# Side-chain replacements in a minibinder against dual specificity protein phosphatase 23

Target sequence, from jawed vertebrates: MTSAQPPNFSWVAPKKLAGMAMPRMPAHYQFLLENGIQHLVSLCERKPPHHDTCPGVKLHRIKIEDFCAPSMDQIKRFLSIVEEANSKGEGVAVHCMLGFGRTGTMLACYL

Starting binder sequence: MSEEEKLEKMIEDNQRMYDRLAKRIAKMSKDDPDYKKYLRIKGIYAEEIFALIIELAAHRLQQQ

Computed backbone of the complex, before any changes:
């Protein structure tokens, strides 16, 4: 069983919510499972590759157009997914597009 | 201010800048030499808004 940390993976709320860049290989999904993450929220217009190799991770697609902020409906869907998953003791990862691993980079620039 | 209130204000501030840029871009020709520049800046604000929403969600989860 092979796992590898996804690009720019970081917990923002331990065991509950993590940010990452787009997964690129089956090993990235195995890492999510090993860390209690059974939900991946994909914000990209493109579907993350190899998701179907790991049915233990449920894919939630909230497609946001490039250069656009999320709508209120998209924010509500995201928060609902996190709340429901966490109520069952399941973690959530969210990934943006290729955006430079923007989740991690934005936090670093912010500090 | 509480951490939650700080995050909410930052989201509002970034939303205001995003909205200004979106309105300006809507009036621009796509052939304008600055069109792609303003799109990129708008995208930076859009990503900042979502990063702050993630932080707010994380903060609220840690209060449980």
């Amino acid at each position: 069983m092979t796992s590898a940390q996804p690009p720019n993976f970081s917990w923002v709320a331990p065991k509950k919510l993590a940010g990452m860049a787009m997964p690129r290989m089956p090993a990235h999904y195995q890492f999510l499972l090993e860390n209690g993450i059974q939900h991946l929220v994909s914000l990209c217009e493109r579907k993350p590759p190899h998701h179907d190799t790991c049915p233990g991770v449920k894919l939630h697609r909230i497609k946001i157009e490039d250069f656009c902020a999320p709508s209120m409906d998209q924010i509500k869907r995201f928060l609902s997914i996190v709340e429901e998953a966490n109520s069952k003791g399941e973690g959530v990862a969210v990934h943006c597009m290729l955006g430079f691993g923007r989740t991690g980079t934005m936090l670093a620039c912010y500090l | 201010m509480s951490e939650e209130e700080k995050l909410e204000k930052m989201i509002e501030d970034n939303q205001r800048m995003y909205d200004r840029l979106a309105k300006r871009i809507a009036k621009m020709s796509k052939d304008d030499p600055d069109y792609k520049k303003y799109l990129r800046i708008k995208g930076i604000y859009a990503e900042e808004i979502f990063a702050l929403i993630i932080e707010l969600a994380a903060h609220r989860l840690q209060q449980q």

The site on the phosphatase included a loop running from F67 to P70, a helix bearing I75, F78 and E83, and strand residues such as V12, A13, K16 and V94. The 64-residue binder met this largely nonpolar surface with two helices. All structures and changes in binding described here were computed, not measured. Each candidate was made from the best design so far, the incumbent, and compared with it.

## 1. F50L+A58M

In the binder's second helix, F50 lay against target L43, P70 and F78, and A58 against target V12 and A13. The candidate underperformed in silico and was dropped. It could not be placed reliably on the target. Leucine may have filled too little space, or methionine demanded too much, but their effects could not be separated.

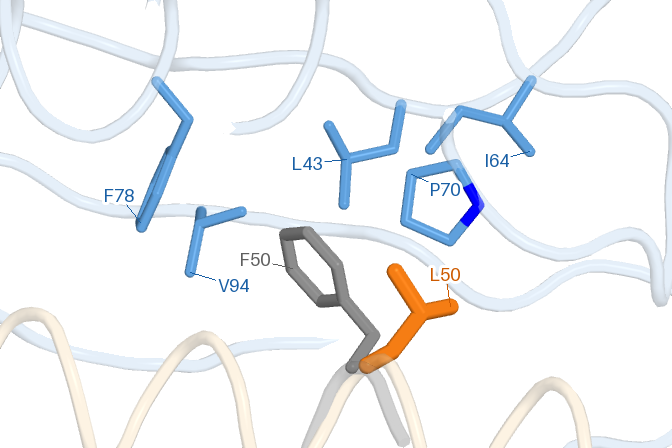
F50L is shown with the old side chain gray, the new one orange, and target L43, I64, P70, F78 and V94 blue. Only one of the repeated predictions is pictured each time, with dashes for its possible hydrogen bonds; some don't hold up in repeat predictions, and the text doesn't count them.

## 2. R40W+G43F

Binder R40 and G43, both in the second helix, only grazed target F67. With two aromatic rings in their place, the design was expected to be a weaker binder and was discarded. No dependable binding arrangement emerged, perhaps because the added bulk crowded the target loop.

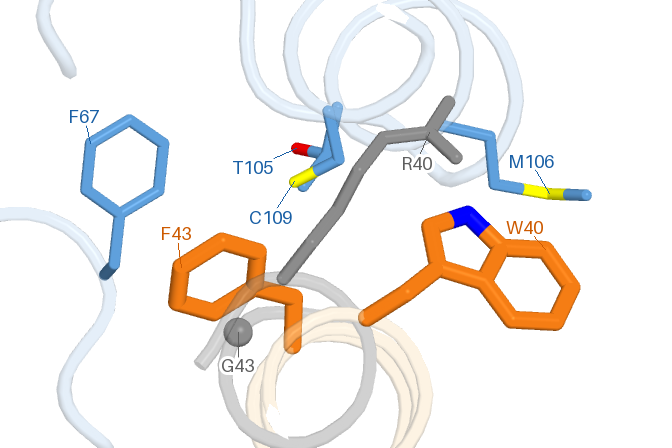
R40W+G43F is shown with target F67, T105, M106 and C109.

## 3. E47Q

Binder E47, midway along the second helix, made marginal contact with target G99. Exchanging its acid for an amide left predicted binding about the same, and the starting design stayed. Q47 rested against target M106, but removing the charge and gaining that contact brought no evident net benefit.

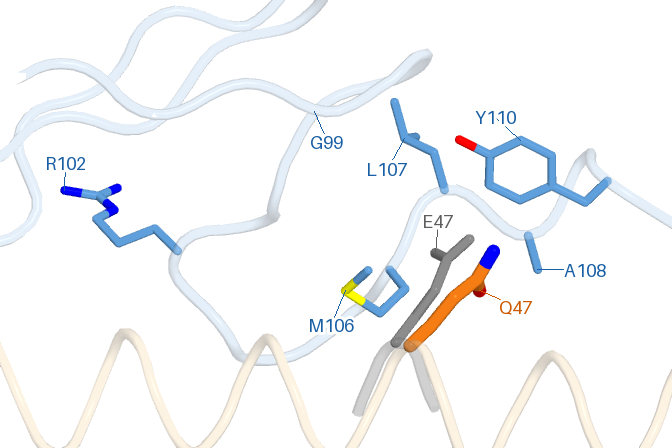
E47Q appears with target residues including G99, M106 and L107.

## 4. Y18F

In the binder's first helix, Y18 lay on target C68 and A69 and hydrogen-bonded to the A69 backbone. The candidate underperformed the incumbent in silico and was set aside, its position on the target uncertain. Phenylalanine is tyrosine without the hydroxyl, so the lost hydrogen bond was the likely cause.

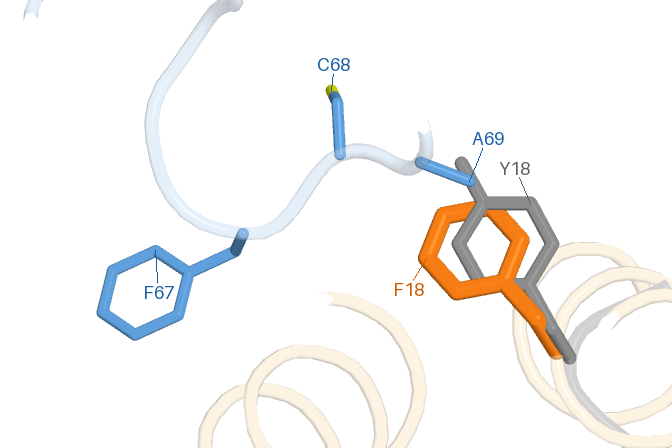
Y18F is shown beside target F67, C68 and A69.

## 5. L61A

Near the end of the second helix, binder L61 touched target K16 and hydrogen-bonded to it through its own backbone. The alanine version was expected to be a much stronger binder and became the incumbent.

A61 kept both interactions while the binder shifted. Binder I49 gained contact with target P70, and binder I53 with target P70 and F78, although binder K42 lost its packing against target F67. The smaller side chain probably let the helix settle more closely along the site.

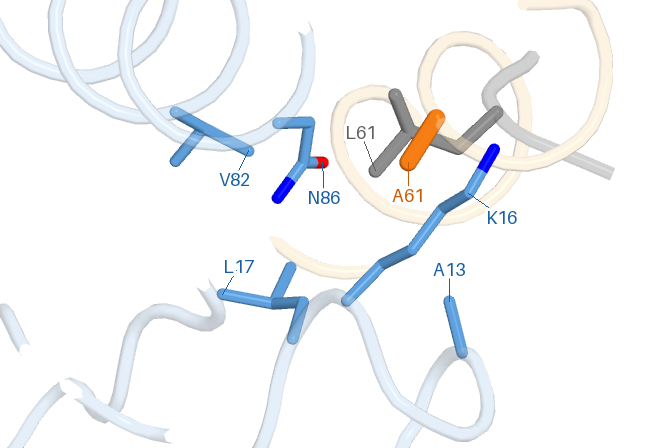
L61A is shown among target A13, K16, L17, V82 and N86.

## 6. A61R

The next replacement put arginine at binder A61, which touched and hydrogen-bonded to target K16. In silico, this candidate underperformed by a wide margin, so alanine stayed. No reliable complex was predicted. A long, positive side chain plausibly suited neither the available space nor the neighboring target lysine.

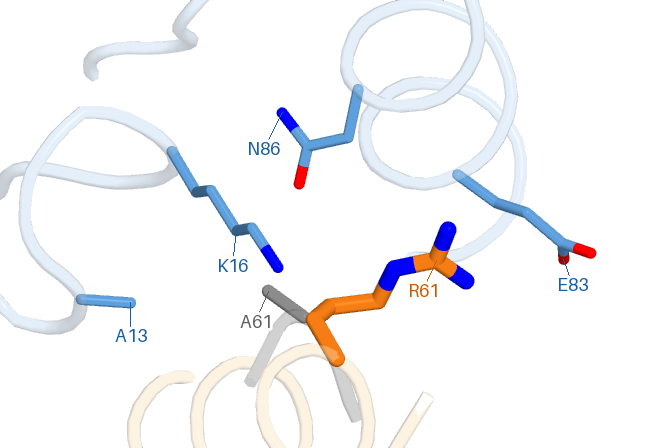
A61R appears with target A13, K16, E83 and N86.

## 7. A46I+A61P

In the second helix, binder A46 sat against target C68 and A69, and binder A61 against target K16. The pair gave what was expected to be a weaker binder and was not kept.

The binder shifted, with I46 also reaching target F67 and new hydrogen bonds forming to that loop. However, P61 made no lasting contact, binder I53 left target P70, and binder A58 left target V12. Proline lacks a backbone NH and may have distorted the helix end, though isoleucine could also have contributed.

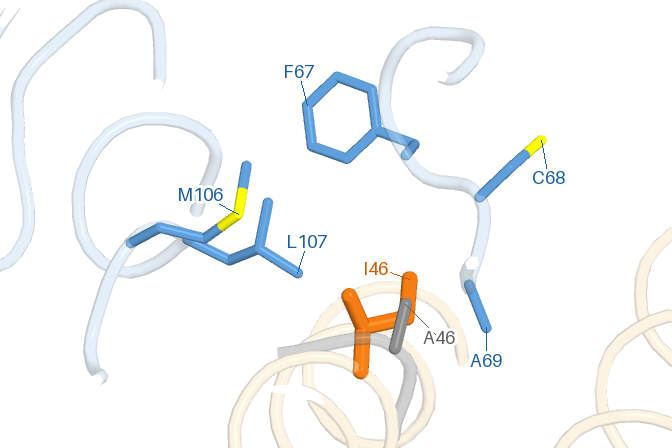
A46I is shown with target F67, C68, A69, M106 and L107.

## 8. Q15F

Binder Q15, in the first helix, only brushed target P70, M72 and I75. The candidate outperformed in silico and took over as incumbent. F15 packed against target A69 and I75, while binder I53 lost contact with target P70. An aromatic ring probably covered this nonpolar patch better than a polar amide had.

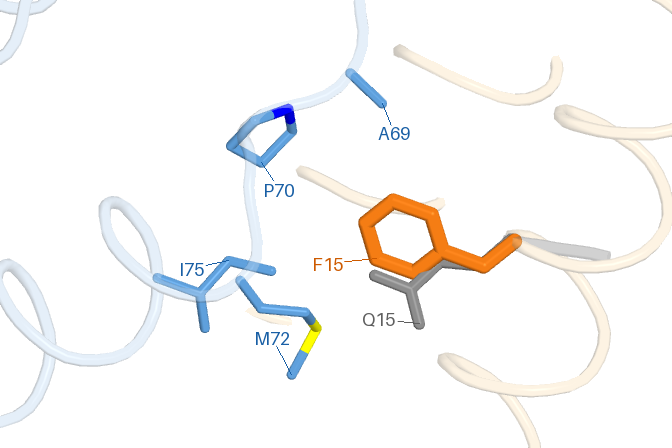
Q15F is shown beside target A69, P70, M72 and I75.

## 9. E47D+I53V

Binder E47 had no persistent contact at this stage, while I53, further along the second helix, lay on target I75 and F78. With both side chains trimmed, the design was expected to be a stronger binder, and both replacements were carried forward. D47 touched target L107, and V53 kept the isoleucine's partners. Less bulk may have eased the fit, but neither replacement was tested alone.

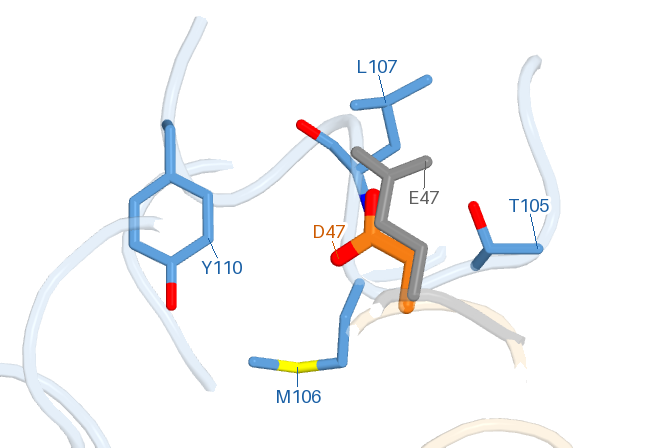
E47D appears with target T105, M106, L107 and Y110.

## 10. D31N

Binder D31 lay in the loop between the helices, without a stable target contact. Predicted binding was essentially unchanged, and the incumbent stood. N31 found no partner either, suggesting that charge mattered little this far from the interface.

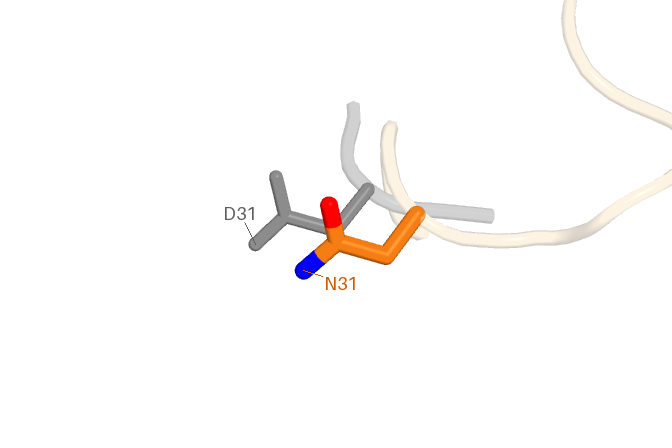
D31N is shown with no target residue near enough to draw.

## 11. Y18H

Binder Y18 still covered target C68 and A69 and hydrogen-bonded to the A69 backbone. Histidine underperformed there in silico, so tyrosine remained. H18 touched only A69 and made no hydrogen bond. Although histidine can form such bonds, it was probably too short to reach, which agreed with the result for phenylalanine.

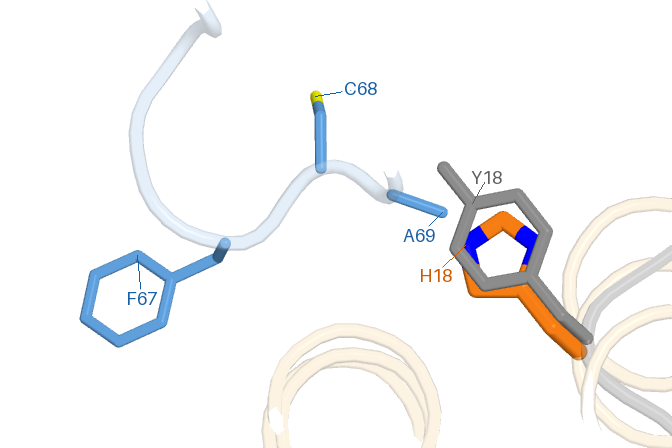
Y18H is shown beside target F67, C68 and A69.

## 12. F50M+Q64W

Binder F50 now lay against target L43 and M106, and the binder's last residue, Q64, skimmed target K16, E83, N86 and S87. The candidate roughly matched the incumbent in silico and was not adopted.

M50 contacted target L43, P70 and F78, and binder I54 gained target V94. W64 touched target E83 and made a backbone hydrogen bond to target K16. These added contacts did not explain the lack of improvement.

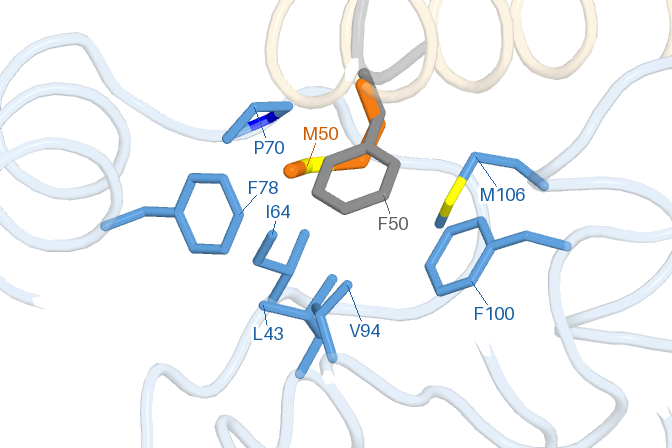
F50M appears among target residues including L43, P70, F78 and M106.

## 13. D34E+F50M

Binder D34, at the start of the second helix, had no regular target partner, while F50 touched target L43 and M106. This combination outperformed in silico and became the incumbent.

E34 remained out of contact, and M50 again met target L43, P70 and F78. Binder L39 and K42 gained packing against target F67, and binder I54 against target V94. Flexible methionine may have fitted the hollow better than a rigid ring. Yet the outcome differed with the accompanying replacement, so F50M could not take sole credit.

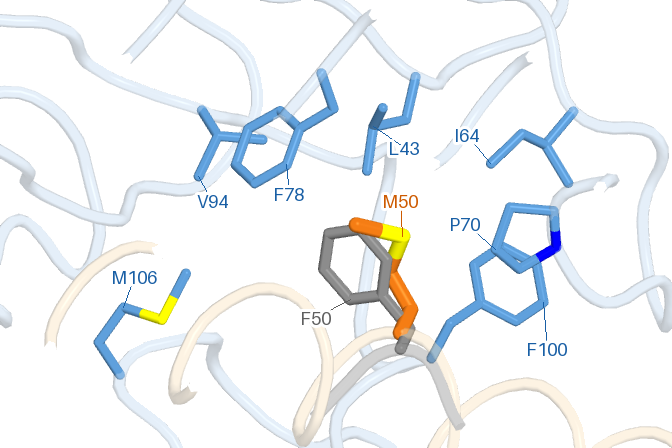
F50M is shown with target residues including L43, P70, F78 and V94.

## 14. A57I

Binder A57, in the second helix, rested on target F78. The isoleucine version was expected to be a weaker binder and was dropped. I57 reached target L17, F78, L79 and V82, and binder R60 formed a salt bridge with target E83. However, the binder shifted and its V53 lost target F78. The branched side chain may have propped the helix away from its better position.

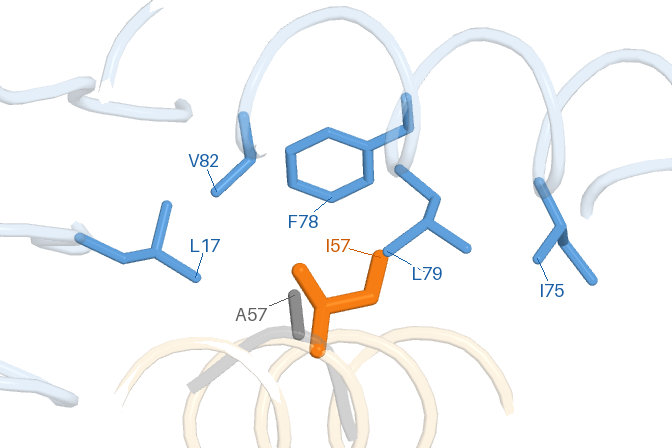
A57I is shown among target L17, I75, F78, L79 and V82.

## 15. L39M+A57S

Along the second helix, binder L39 touched target F67, and binder A57 touched target F78. Computed binding hardly moved, and neither replacement was kept. M39 and S57 retained the same partners. Serine is close to alanine in size, which may explain why it was tolerated in this pair.

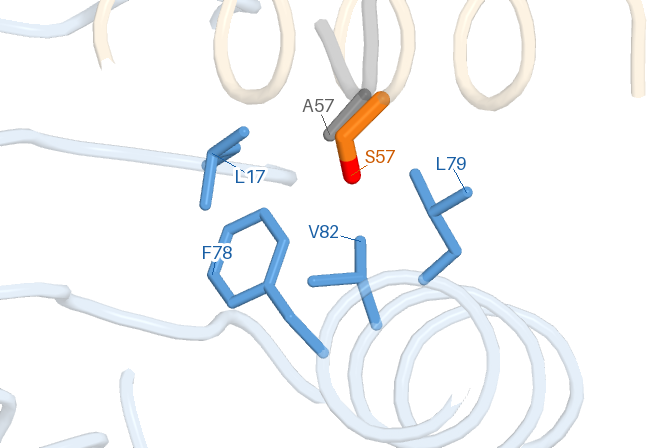
A57S appears with target L17, F78, L79 and V82.

## 16. A58S+Q64M

Binder A58 sat on target V12, while the terminal Q64 lightly touched target K16, E83, N86 and S87. The candidate underperformed in silico, leaving the incumbent in place.

S58 hydrogen-bonded to the target V12 backbone, M64 packed against target E83, N86 and S87, and binder F15 gained target M72. Meanwhile, binder L39 and K42 lost target F67, and binder M50 lost target F78. Those losses probably outweighed the gains, though either replacement could have caused them.

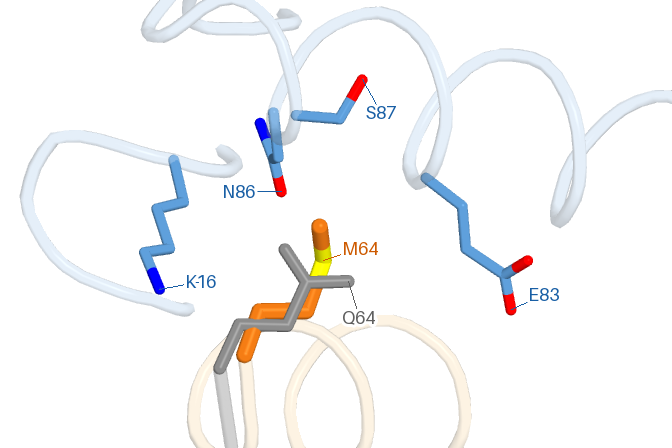
Q64M is shown beside target K16, E83, N86 and S87.

## 17. L39I+Q64H

Binder L39 lay against target F67, and binder Q64 had only glancing contacts with target K16, E83, N86 and S87. The candidate was expected to bind about as well as the incumbent, which was retained. I39 kept target F67, and H64 just grazed target K16, so the interface apparently changed little.

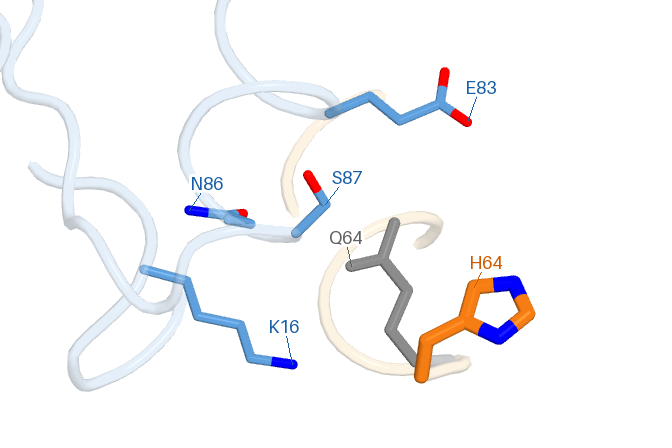
Q64H appears with target K16, E83, N86 and S87.

## The resulting design

Candidate 13 was the best overall. It carried Q15F+D34E+E47D+F50M+I53V+L61A, had a confidently predicted interface, and was expected to be a much stronger binder than the starting design.

Final binder sequence: MSEEEKLEKMIEDNFRMYDRLAKRIAKMSKDDPEYKKYLRIKGIYADEIMALVIELAAHRAQQQ

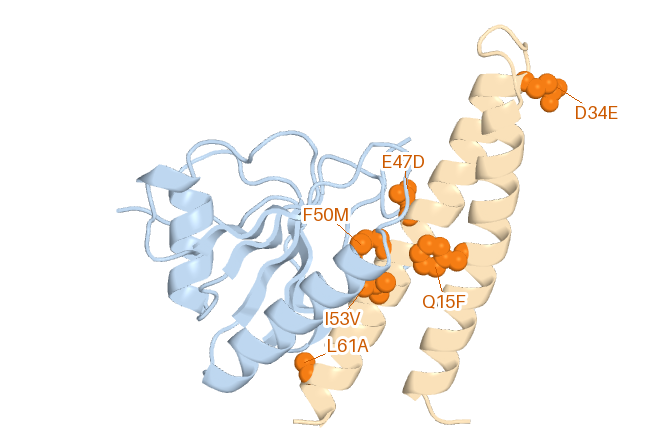
The whole final complex is shown with the target pale blue, the binder pale orange, and side chains that differ from the start as orange spheres.

## What the target asked of a binder

On the binder's first helix, the predictions favored aromatic residues: F15 to cover target A69 and I75, and Y18 to hydrogen-bond to the target A69 backbone. On the second helix they favored a mostly nonpolar face. Binder L39, K42, A46 and I49 lined the target's F67 to P70 loop, while M50, V53 and I54 gathered around target F78. Binder E34, D47, M50 and V53 arrived in pairs, so their individual value remained uncertain.

Toward the end of that helix, the predictions favored small side chains, with alanine at binder positions 57, 58 and especially 61, facing target F78, V12 and K16 respectively. They disfavored bulk at 57 or 61, loss of the tyrosine at 18, and paired aromatics at 40 and 43. Pairs that altered A58 or put proline at 61 also fared worse, and no pair that added contacts at binder position 64 brought a predicted gain. Overall, the predictions favored a helix that fitted along the whole site over extra contacts at any single position.